# Antibody Fv substitutions at the surface of ribonuclease VapC

The binder covers a largely helical surface of the bacterial ribonuclease VapC, where exposed hydrophobic side chains lie among charged residues and adjoining loops. The binder is an antibody Fv, made of a heavy (VH) and a light (VL) variable domain. Every structure and binding effect described here is computed, not measured.

Target sequence: MEHALILETTFLIDLEREFVKGENGPAQRFLESHATCRLFITPTIAGELAAGTSLAERGRWERFLSPLRVLPITDDVSWEYGRASRYLRDNGAMIGGNDLWIAATAVAHGVPVVTRNTRHYRRVPGLDVRGYSMDG

Starting design: VH: EVQLVQSGAEVKKPGESLKISCKGSGYTSDEYFVGWVRQMPGKGLEWMGIIYPGDSDIRYSPSFQGQVTISADKSITTAYLQWSSLKASDTAMYYCARVELLSSQTYWGQGTLVTVSS VL: DIVMTQTPLSSPVTLGQPASISCRSSQSLKSVLGLIYLSWLQQRPGQPPRLLIYDAYDRASGVPDRFSGSGAGTDFTLKISRVEAEDVGVYYCMQLLQMQITFGGGTKVEIK

In silico complex, binder last:
């Protein structure tokens, strides 16, 4: 059965660093163990990458993203954002706005998020959060 | 604009120590590598080693392992190449290069000429 | 270590004619995210190296469009569509993987 994953910005950076270092680190091992999954990002993740100096040129940014599919921000995503925002506010557990848009996109599309920042994402109800640190 | 400025030319005698520097400016990313490259007179480019300043991970070319020391001070965006005891065969041009993560772009210093003669 | 094999060693070219330089890596230079860690450098006489092409295909800022890069697997090519007098110098392919910076042997381009 084919599965899908959202690769959050911190995962993408860790993965590429491990590759350039020639290391078989936690991010690469995670990806290898999920070799049959379809790999996605969100518009928010794409924007975070464009904000970095390494991908500040439009053409290069587009080419870097080309092997990844982008899950859209739909009406369902906007609804889930509002619902998660109310829940987190009511429980005094707000997370950053970019993280919340990523989480809402993930919940609406039913896709897990792979991130180094598992603590903040796990505050969002209904979100499947995958970490990749600590092989044990 | 990314710039790498290396320390000035050096004239040394065999057996002397030397530390040359490569200072970077004009960028905000912390995800980069710095390599050192030797060019002997009339010859091609030879990599000597590379450092990831983020955690001080250093890899040397086998030809230069034990011959030089590479280090970095991330707080001032400066990398160093150091000899404890120069040889006449160390006479060469030395370049630093910054390698950006994700972009695969490289930026080059102007070079430091090291002359080692009796 | 990754080995870079570059040909030819010398490329004398009539002004205005094309030049082509080949480079072969001992292994793939492509990351999981599709980045190709191969670059082409130009070194004019008496000058430091200058980046021409990165990611096998992409011209660096300020590089004229007569320079182009291509590649398949482990075989890469730099082409100059019409050589100009300012193109005289030595050209190197370079790889950036496994915390190594390794070079091809260089190709001297000169006007005959």
């Amino acid at each position: 059965m084919e599965h899908a994953l959202i690769l959050e910005t911190t995962f993408l950076i860790d993965l590429e660093r491990e590759f350039v270092k020639g290391e078989n680190g936690p991010a690469q091992r995670f990806l290898e163990s999920h070799a049959t999954c379809r790999l996605f990002i969100t518009p928010t993740i794409a924007g975070e990458l464009a904000a970095g100096t390494s991908l500040a040129e439009r053409g290069r940014w587009e080419r870097f993203l080309s092997p990844l599919r982008v899950l859209p921000i739909t009406d369902d995503v906007s609804w889930e954002y509002g619902r998660a925002s109310r829940y987190l506010r009511d429980n005094g557990a707000m997370i950053g706005g970019n993280d919340l848009w990523i989480a809402a996109t993930a919940v609406a599309h039913g896709v897990p998020v792979v991130t180094r920042n598992t603590r903040h994402y796990r505050r969002v109800p209904g979100l499947d959060v995958r970490g990749y640190s600590m092989d044990g | 604009e990314v710039q790498l400025v290396q320390s000035g030319a050096e004239v040394k005698k065999p057996g002397e120590s030397l530390k040359i520097s490569c200072k970077g400016s004009g960028y905000t990313s912390d995800e980069y590598f710095v390599g050192w490259v030797r060019q002997m007179p009339g010859k091609g480019l030879e990599w000597m080693g590379i450092i990831y300043p983020g955690d001080s991970d250093i890899r040397y070319s086998p030809s230069f392992q034990g011959q030089v020391t590479i280090s970095a001070d991330k707080s001032i965006t400066t990398a160093y190449l150091q000899w404890s005891s120069l040889k006449a065969s160390d006479t060469a041009m030395y370049y630093c290069a910054r390698v950006e993560l994700l972009s695969s772009q490289t930026y080059w210093g102007q070079g430091t000429l090291v002359t080692v003669s009796s | 270590d990754i080995v870079m094999t570059q040909t030819p060693l010398s490329s004398p070219v009539t002004l205005g004619q094309p030049a082509s330089i080949s480079c072969r890596s001992s292994q793939s230079l492509k990351s999981v995210l599709g980045l190709i860690y191969l670059s082409w450098l130009q070194q004019r006489p008496g000058q430091p190296p200058r980046l021409l092409i990165y990611d096998a295909y992409d011209r660096a800022s300020g590089v004229p469009d007569r320079f182009s890069g291509s590649g398949a697997g482990t075989d890469f090519t730099l082409k100059i569509s019409r050589v100009e007098a300012e193109d005289v110098g030595v050209y190197y392919c370079m790889q950036l993987l496994q915390m190594q910076i390794t070079f091809g042997g260089g190709t001297k381009v000169e006007i005959k």

Numbering runs sequentially along each chain and follows no antibody scheme. Binder residues carry the prefix VH or VL, and residues without one belong to the target.

In the starting design, the first two VH loops meet I13, R17, V20 and K21, while CDR-H3 reaches from E16 to R60. CDR-L1 covers E16 and the hydrophobic residues around it, CDR-L2 faces R60 and R63, and CDR-L3 hydrogen-bonds to the backbone of V20.

## Trial 1: VH S103D

For the VH S103D variant, predicted binding stays about level with the start. The CDR-H3 serine lies against S54 and R60 and hydrogen-bonds to R60 through its backbone. Aspartate keeps that bond and the S54 contact but forms no salt bridge with the arginine, so its charge appears to add little. The substitution is not kept.

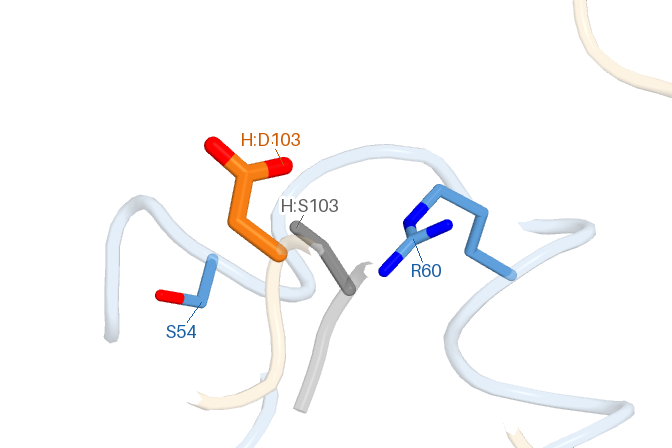
VH S103D beside S54 and R60, with the old side chain in gray, the new one in orange and target residues in blue. Only one of the repeated predictions is pictured each time, with dashes for its possible hydrogen bonds; the description keeps to bonds found in a majority of the models.

## Trial 2: VL Q98R

When VL Q98R is introduced into the starting design, predicted binding improves. At this CDR-L3 position, glutamine and arginine both touch G22 and form a backbone-to-backbone hydrogen bond with V20. Elsewhere, VL V32 gains contact with F19, while VH Y52 and VH R59 lose theirs with K21. Arginine finds no new partner, so its contacts do not explain the gain. This variant becomes the best design so far.

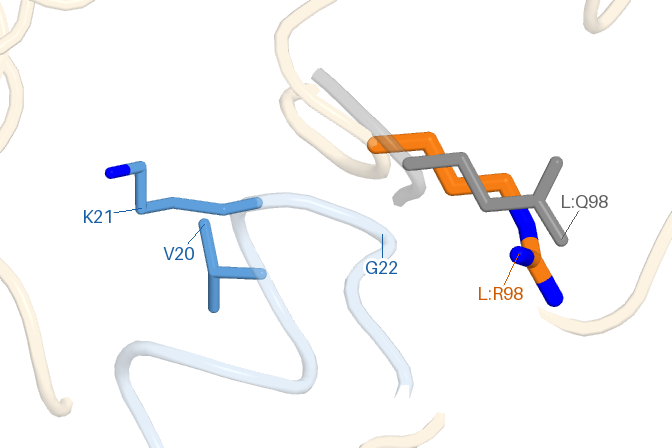
VL Q98R with target residues V20, K21 and G22.

## Trial 3: VL V32F

The predicted verdict on VL V32F is neutral. The CDR-L1 valine rests on L15 and F19, whereas phenylalanine keeps L15, leaves F19 and extends to L31 and L39. The larger side chain seems to trade one hydrophobic patch for another, and valine stays.

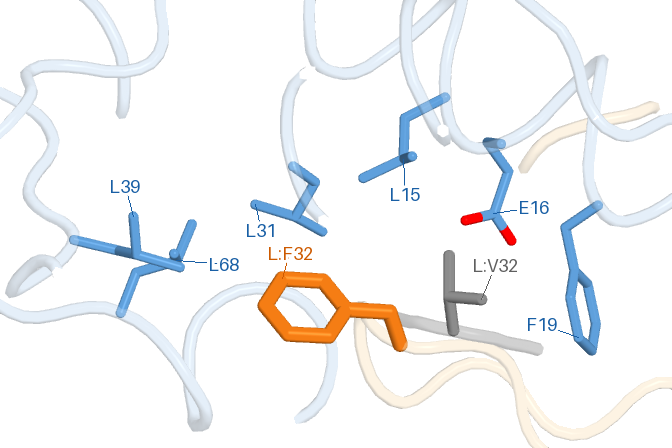
VL V32F among target residues L15, F19, L31 and L39.

## Trial 4: VL V32I

With VL V32I in place, the target is predicted to be engaged about as well as by the best design so far. Isoleucine retains L15 but loses F19, and VH L102 picks up S54. Slightly more aliphatic bulk appears tolerated without benefit, and it is not adopted.

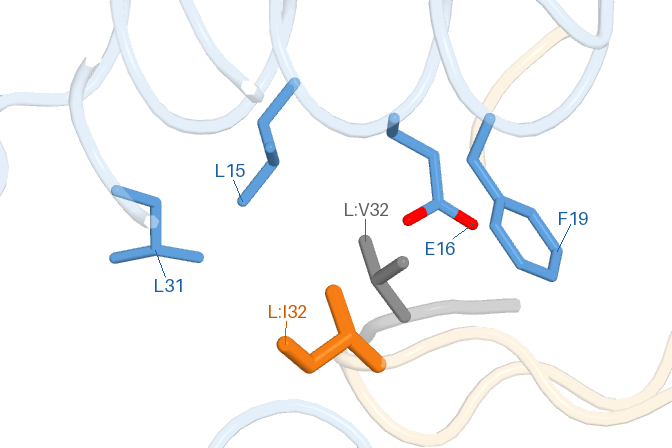
VL V32I near target residues L15, E16, F19 and L31.

## Trial 5: VL R98Y

Against the best design so far, VL R98Y is computed to be roughly equivalent. Tyrosine preserves the V20 backbone bond and the G22 contact and also reaches F19, while VL L96 loses contact with V20. This suggests that the position does not require a positive charge. Arginine remains.

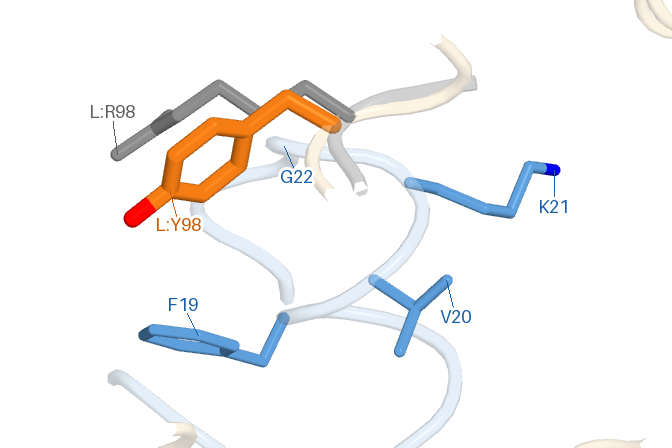
VL R98Y alongside the target stretch from F19 to G22.

## Trial 6: VH F33V

For the VH F33V variant, predicted binding strength falls. The CDR-H1 phenylalanine lies across V20 and K21, but valine makes no stable contact with the target. It is probably too short to cover V20 and the hydrocarbon stem of the lysine. Phenylalanine is retained.

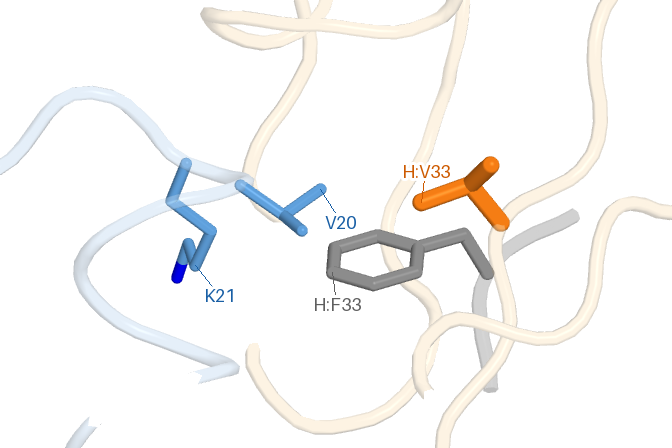
VH F33V with target residues V20 and K21.

## Trial 7: VH D57W

When VH D57W enters the best design so far, modelled binding declines. The CDR-H2 aspartate forms a salt bridge with K21, although it also sits near the like-charged E23. Tryptophan still touches K21 and removes that repulsion, but cannot pair with the lysine's charge, and VH F33 also loses its K21 contact. The salt bridge likely outweighs the repulsion, and aspartate stays.

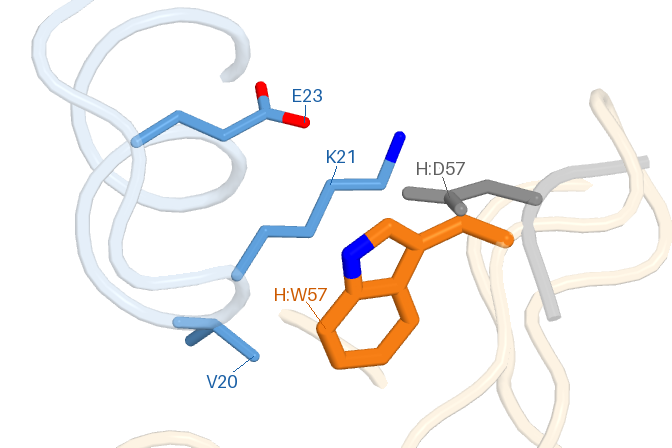
VH D57W beside target residues V20, K21 and E23.

## Trial 8: VL D58Y

The computed verdict on VL D58Y is a gain. The CDR-L2 aspartate forms salt bridges with R60 and R63, whereas tyrosine lies against E57 and R60. Elsewhere, VH Y52 regains K21 and VH L102 meets S54. A broad, neutral ring may suit this patch of mixed charge better than a carboxylate, since exposed salt bridges often contribute little in water. The substitution is carried forward with VL Q98R.

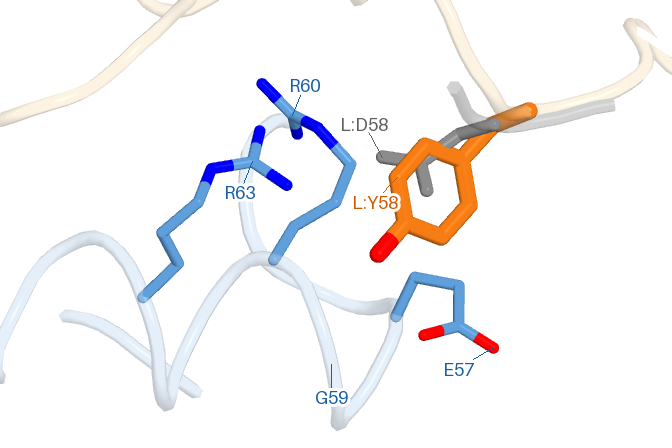
VL D58Y with target residues E57, G59, R60 and R63.

## Trial 9: VH D55P and VL Y58N

With VH D55P and VL Y58N in place, predicted engagement is far worse than for the best design so far. Proline in CDR-H2 removes a salt bridge to K21 and makes no lasting contact of its own. Asparagine only grazes E57, R60 and R63, in place of the tyrosine's packing. Weakening separate parts of the interface at once could explain the large drop, but neither substitution is isolated. Both are discarded.

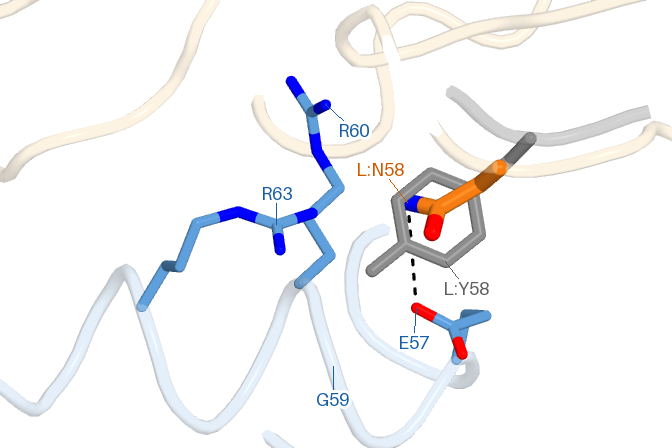
VL Y58N near target residues E57, R60 and R63.

## Trial 10: VH F33Q

Relative to the best design so far, VH F33Q is computed to bind worse. Glutamine merely brushes V20 and K21, which phenylalanine covers. As with valine here, VH L101 loses E16 and VL V32 loses F19. Together, these variants suggest a need for a large nonpolar side chain, and phenylalanine is kept.

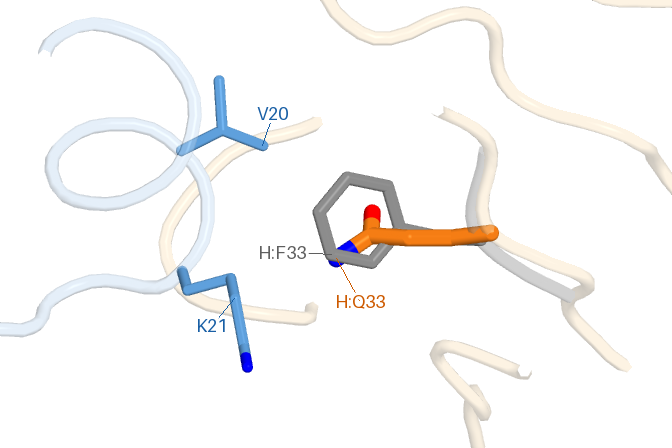
VH F33Q beside target residues V20 and K21.

## Trial 11: VL V32L and VL R98G

For the variant with VL V32L and VL R98G, predicted binding strength is about unchanged. Leucine gives up the valine's contacts with L15 and F19 without settling on others. Glycine loses G22 but maintains the V20 hydrogen bond, which needs no side chain. The lost contacts may be minor, or the effects may offset each other. Neither substitution is kept.

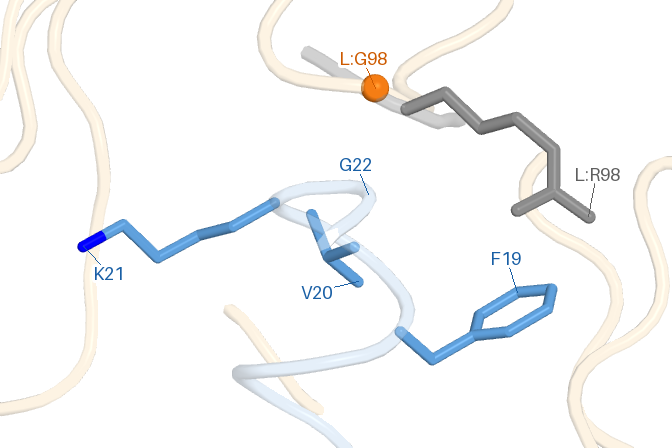
VL R98G with target residues F19, V20, K21 and G22.

## Trial 12: VH S103T and VL L97K

When VH S103T and VL L97K are introduced together, predicted binding declines. The serine only skims R60 in the best design so far, while threonine touches S54 and bonds to R60 through its backbone. In CDR-L3, leucine covers F19 and V20, but lysine reaches only F19. R17 also loses its salt bridge with VH E31 and its hydrogen bond with VH Y52. A charge beside hydrophobic residues is a plausible cost, though the effects cannot be separated. Both substitutions are dropped.

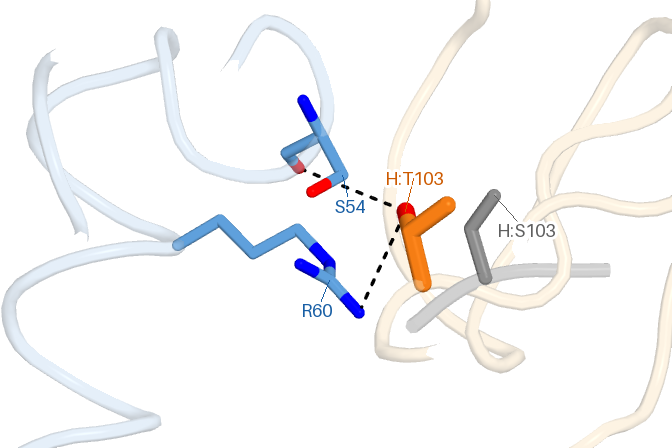
VH S103T with target residues S54 and R60.

## Trial 13: VL R98Y

With VL Y58 now present, the predicted verdict on VL R98Y is again neutral. Tyrosine adds F19 to the arginine's contacts with V20 and G22, and the backbone of VL L33 bonds to E16. These additions bring no evident advantage, so arginine stays.

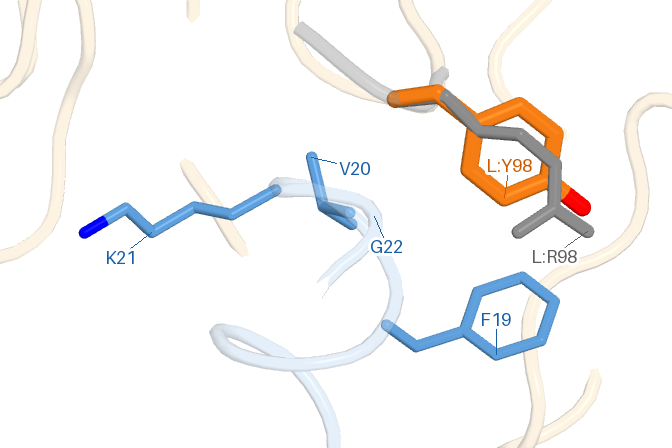
VL R98Y beside target residues F19, V20 and G22.

## Trial 14: VL D55G

With VL D55G in place, the modelled Fv engages the target about as well as the best design so far. This CDR-L2 aspartate leans on R60 and forms salt bridges with R60 and R63. Glycine scarcely reaches R60, and VL G34 loses its backbone bond to R63. Charge pairing with these arginines appears to contribute little overall. The substitution is not adopted.

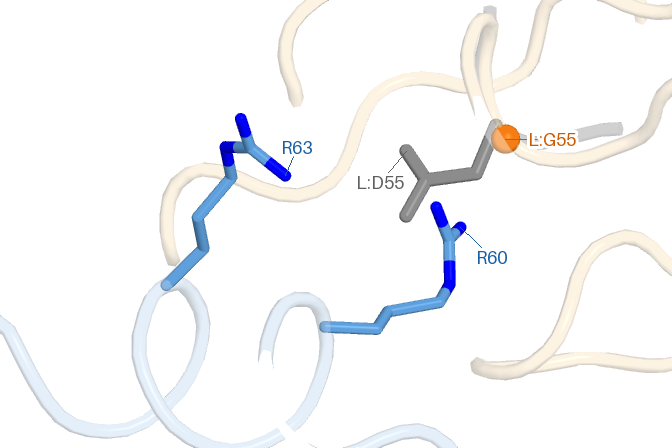
VL D55G with target residues R60 and R63.

## Trial 15: VH E31D and VL S31D

Compared with the best design so far, the pairing of VH E31D and VL S31D is predicted to be worse. The shorter CDR-H1 acid keeps the R17 salt bridge but loses I13. In CDR-L1, aspartate still touches F19 but replaces the serine's hydrogen bond to E16 with a nearby like charge. Lost packing, repulsion or both may be responsible, and neither substitution is kept.

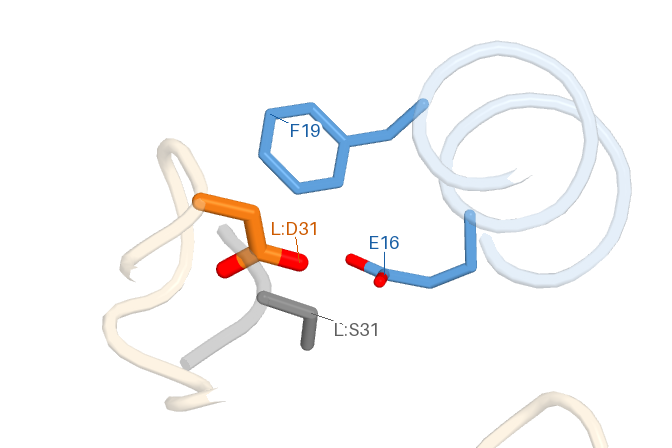
VL S31D beside target residues E16 and F19.

## Trial 16: VH S103P and VL R98G

For the variant with VH S103P and VL R98G, computed binding weakens. Proline exchanges the serine's faint contact with R60 for a faint one with S54, and neighbouring VH L102 loses its backbone bond to R60. Glycine again keeps the V20 bond and loses G22. Because glycine is tolerated alongside VL V32L, a proline constraint on CDR-H3 is the likelier cause, although proline is not tested alone. Both are discarded.

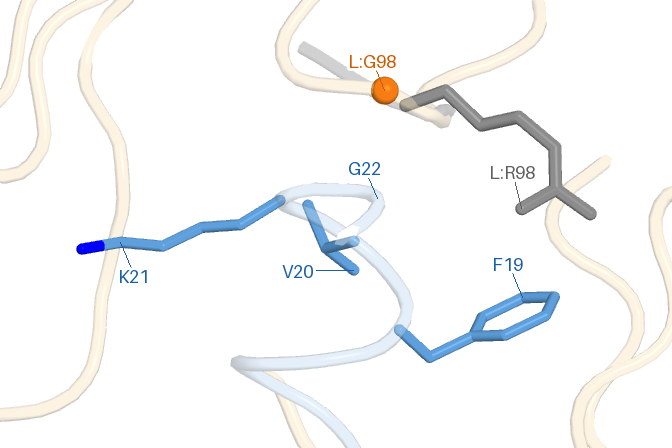
VL R98G along the target stretch from F19 to G22.

## Trial 17: VL V32F and VL L97I

When VL V32F and VL L97I are introduced into the best design so far, predicted binding improves. Phenylalanine exchanges L15 and F19 for L31 and L39. Isoleucine keeps F19 and releases V20, while VL Y37 gains F19 and VL L96 gains V20. The hydrophobic side chains may share this surface more effectively in combination. VL V32F alone is neutral in an earlier background and VL L97I is not tested alone, so neither takes sole credit. Both are kept.

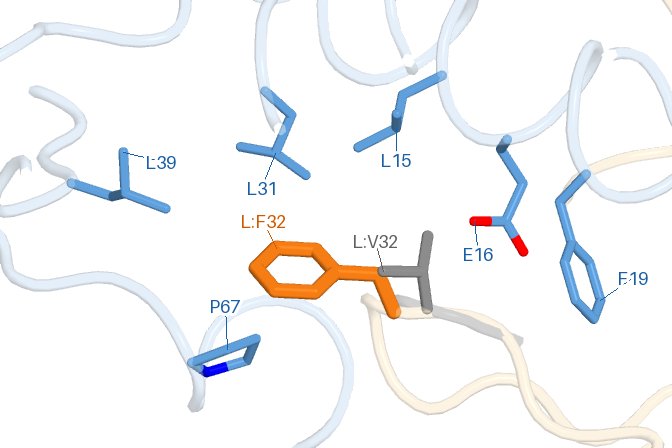
VL V32F among target residues L15, F19, L31 and L39.

## The design with VL V32F, VL D58Y, VL L97I and VL Q98R

The best design overall combines these four VL substitutions with an unchanged VH. Its predicted binding is far better than that of the start, and its interface is modelled with confidence.

Final design: VH: EVQLVQSGAEVKKPGESLKISCKGSGYTSDEYFVGWVRQMPGKGLEWMGIIYPGDSDIRYSPSFQGQVTISADKSITTAYLQWSSLKASDTAMYYCARVELLSSQTYWGQGTLVTVSS VL: DIVMTQTPLSSPVTLGQPASISCRSSQSLKSFLGLIYLSWLQQRPGQPPRLLIYDAYYRASGVPDRFSGSGAGTDFTLKISRVEAEDVGVYYCMQLIRMQITFGGGTKVEIK

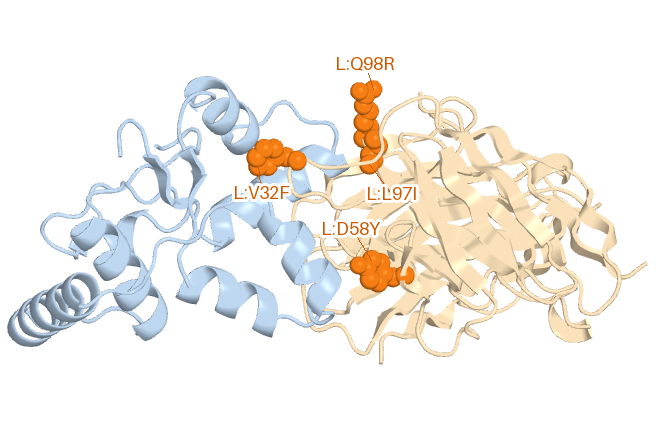
The whole final complex, with the target in pale blue, the binder in pale orange and side chains that differ from the start as orange spheres.

## What the predictions favor at this surface

The helical stretch from E16 to K21 appears to carry the interface. The predictions favor a large nonpolar side chain over V20 and K21, supplied by VH F33, and an acid paired with K21, supplied by VH D57. Paired substitutions give less direct support for an acid at VH 55, a glutamate at VH 31 spanning I13 and R17, and a neutral hydrogen-bond donor at VL 31 facing E16.

Around this core, the favored arrangement combines VL F32 against L31 and L39 with aliphatic VL I97 on F19. Near E57 and R60, tyrosine is preferred to aspartate at VL 58, and the acid at VL 55 appears dispensable. VL 98 holds V20 through its backbone, with arginine ranking above glutamine and level with tyrosine.

The predictions disfavor a small or polar residue at VH 33 and the exchange of charge for bulk at VH 57. With less certainty, they also argue against proline at VH 55 or VH 103, lysine at VL 97 and an acid facing E16.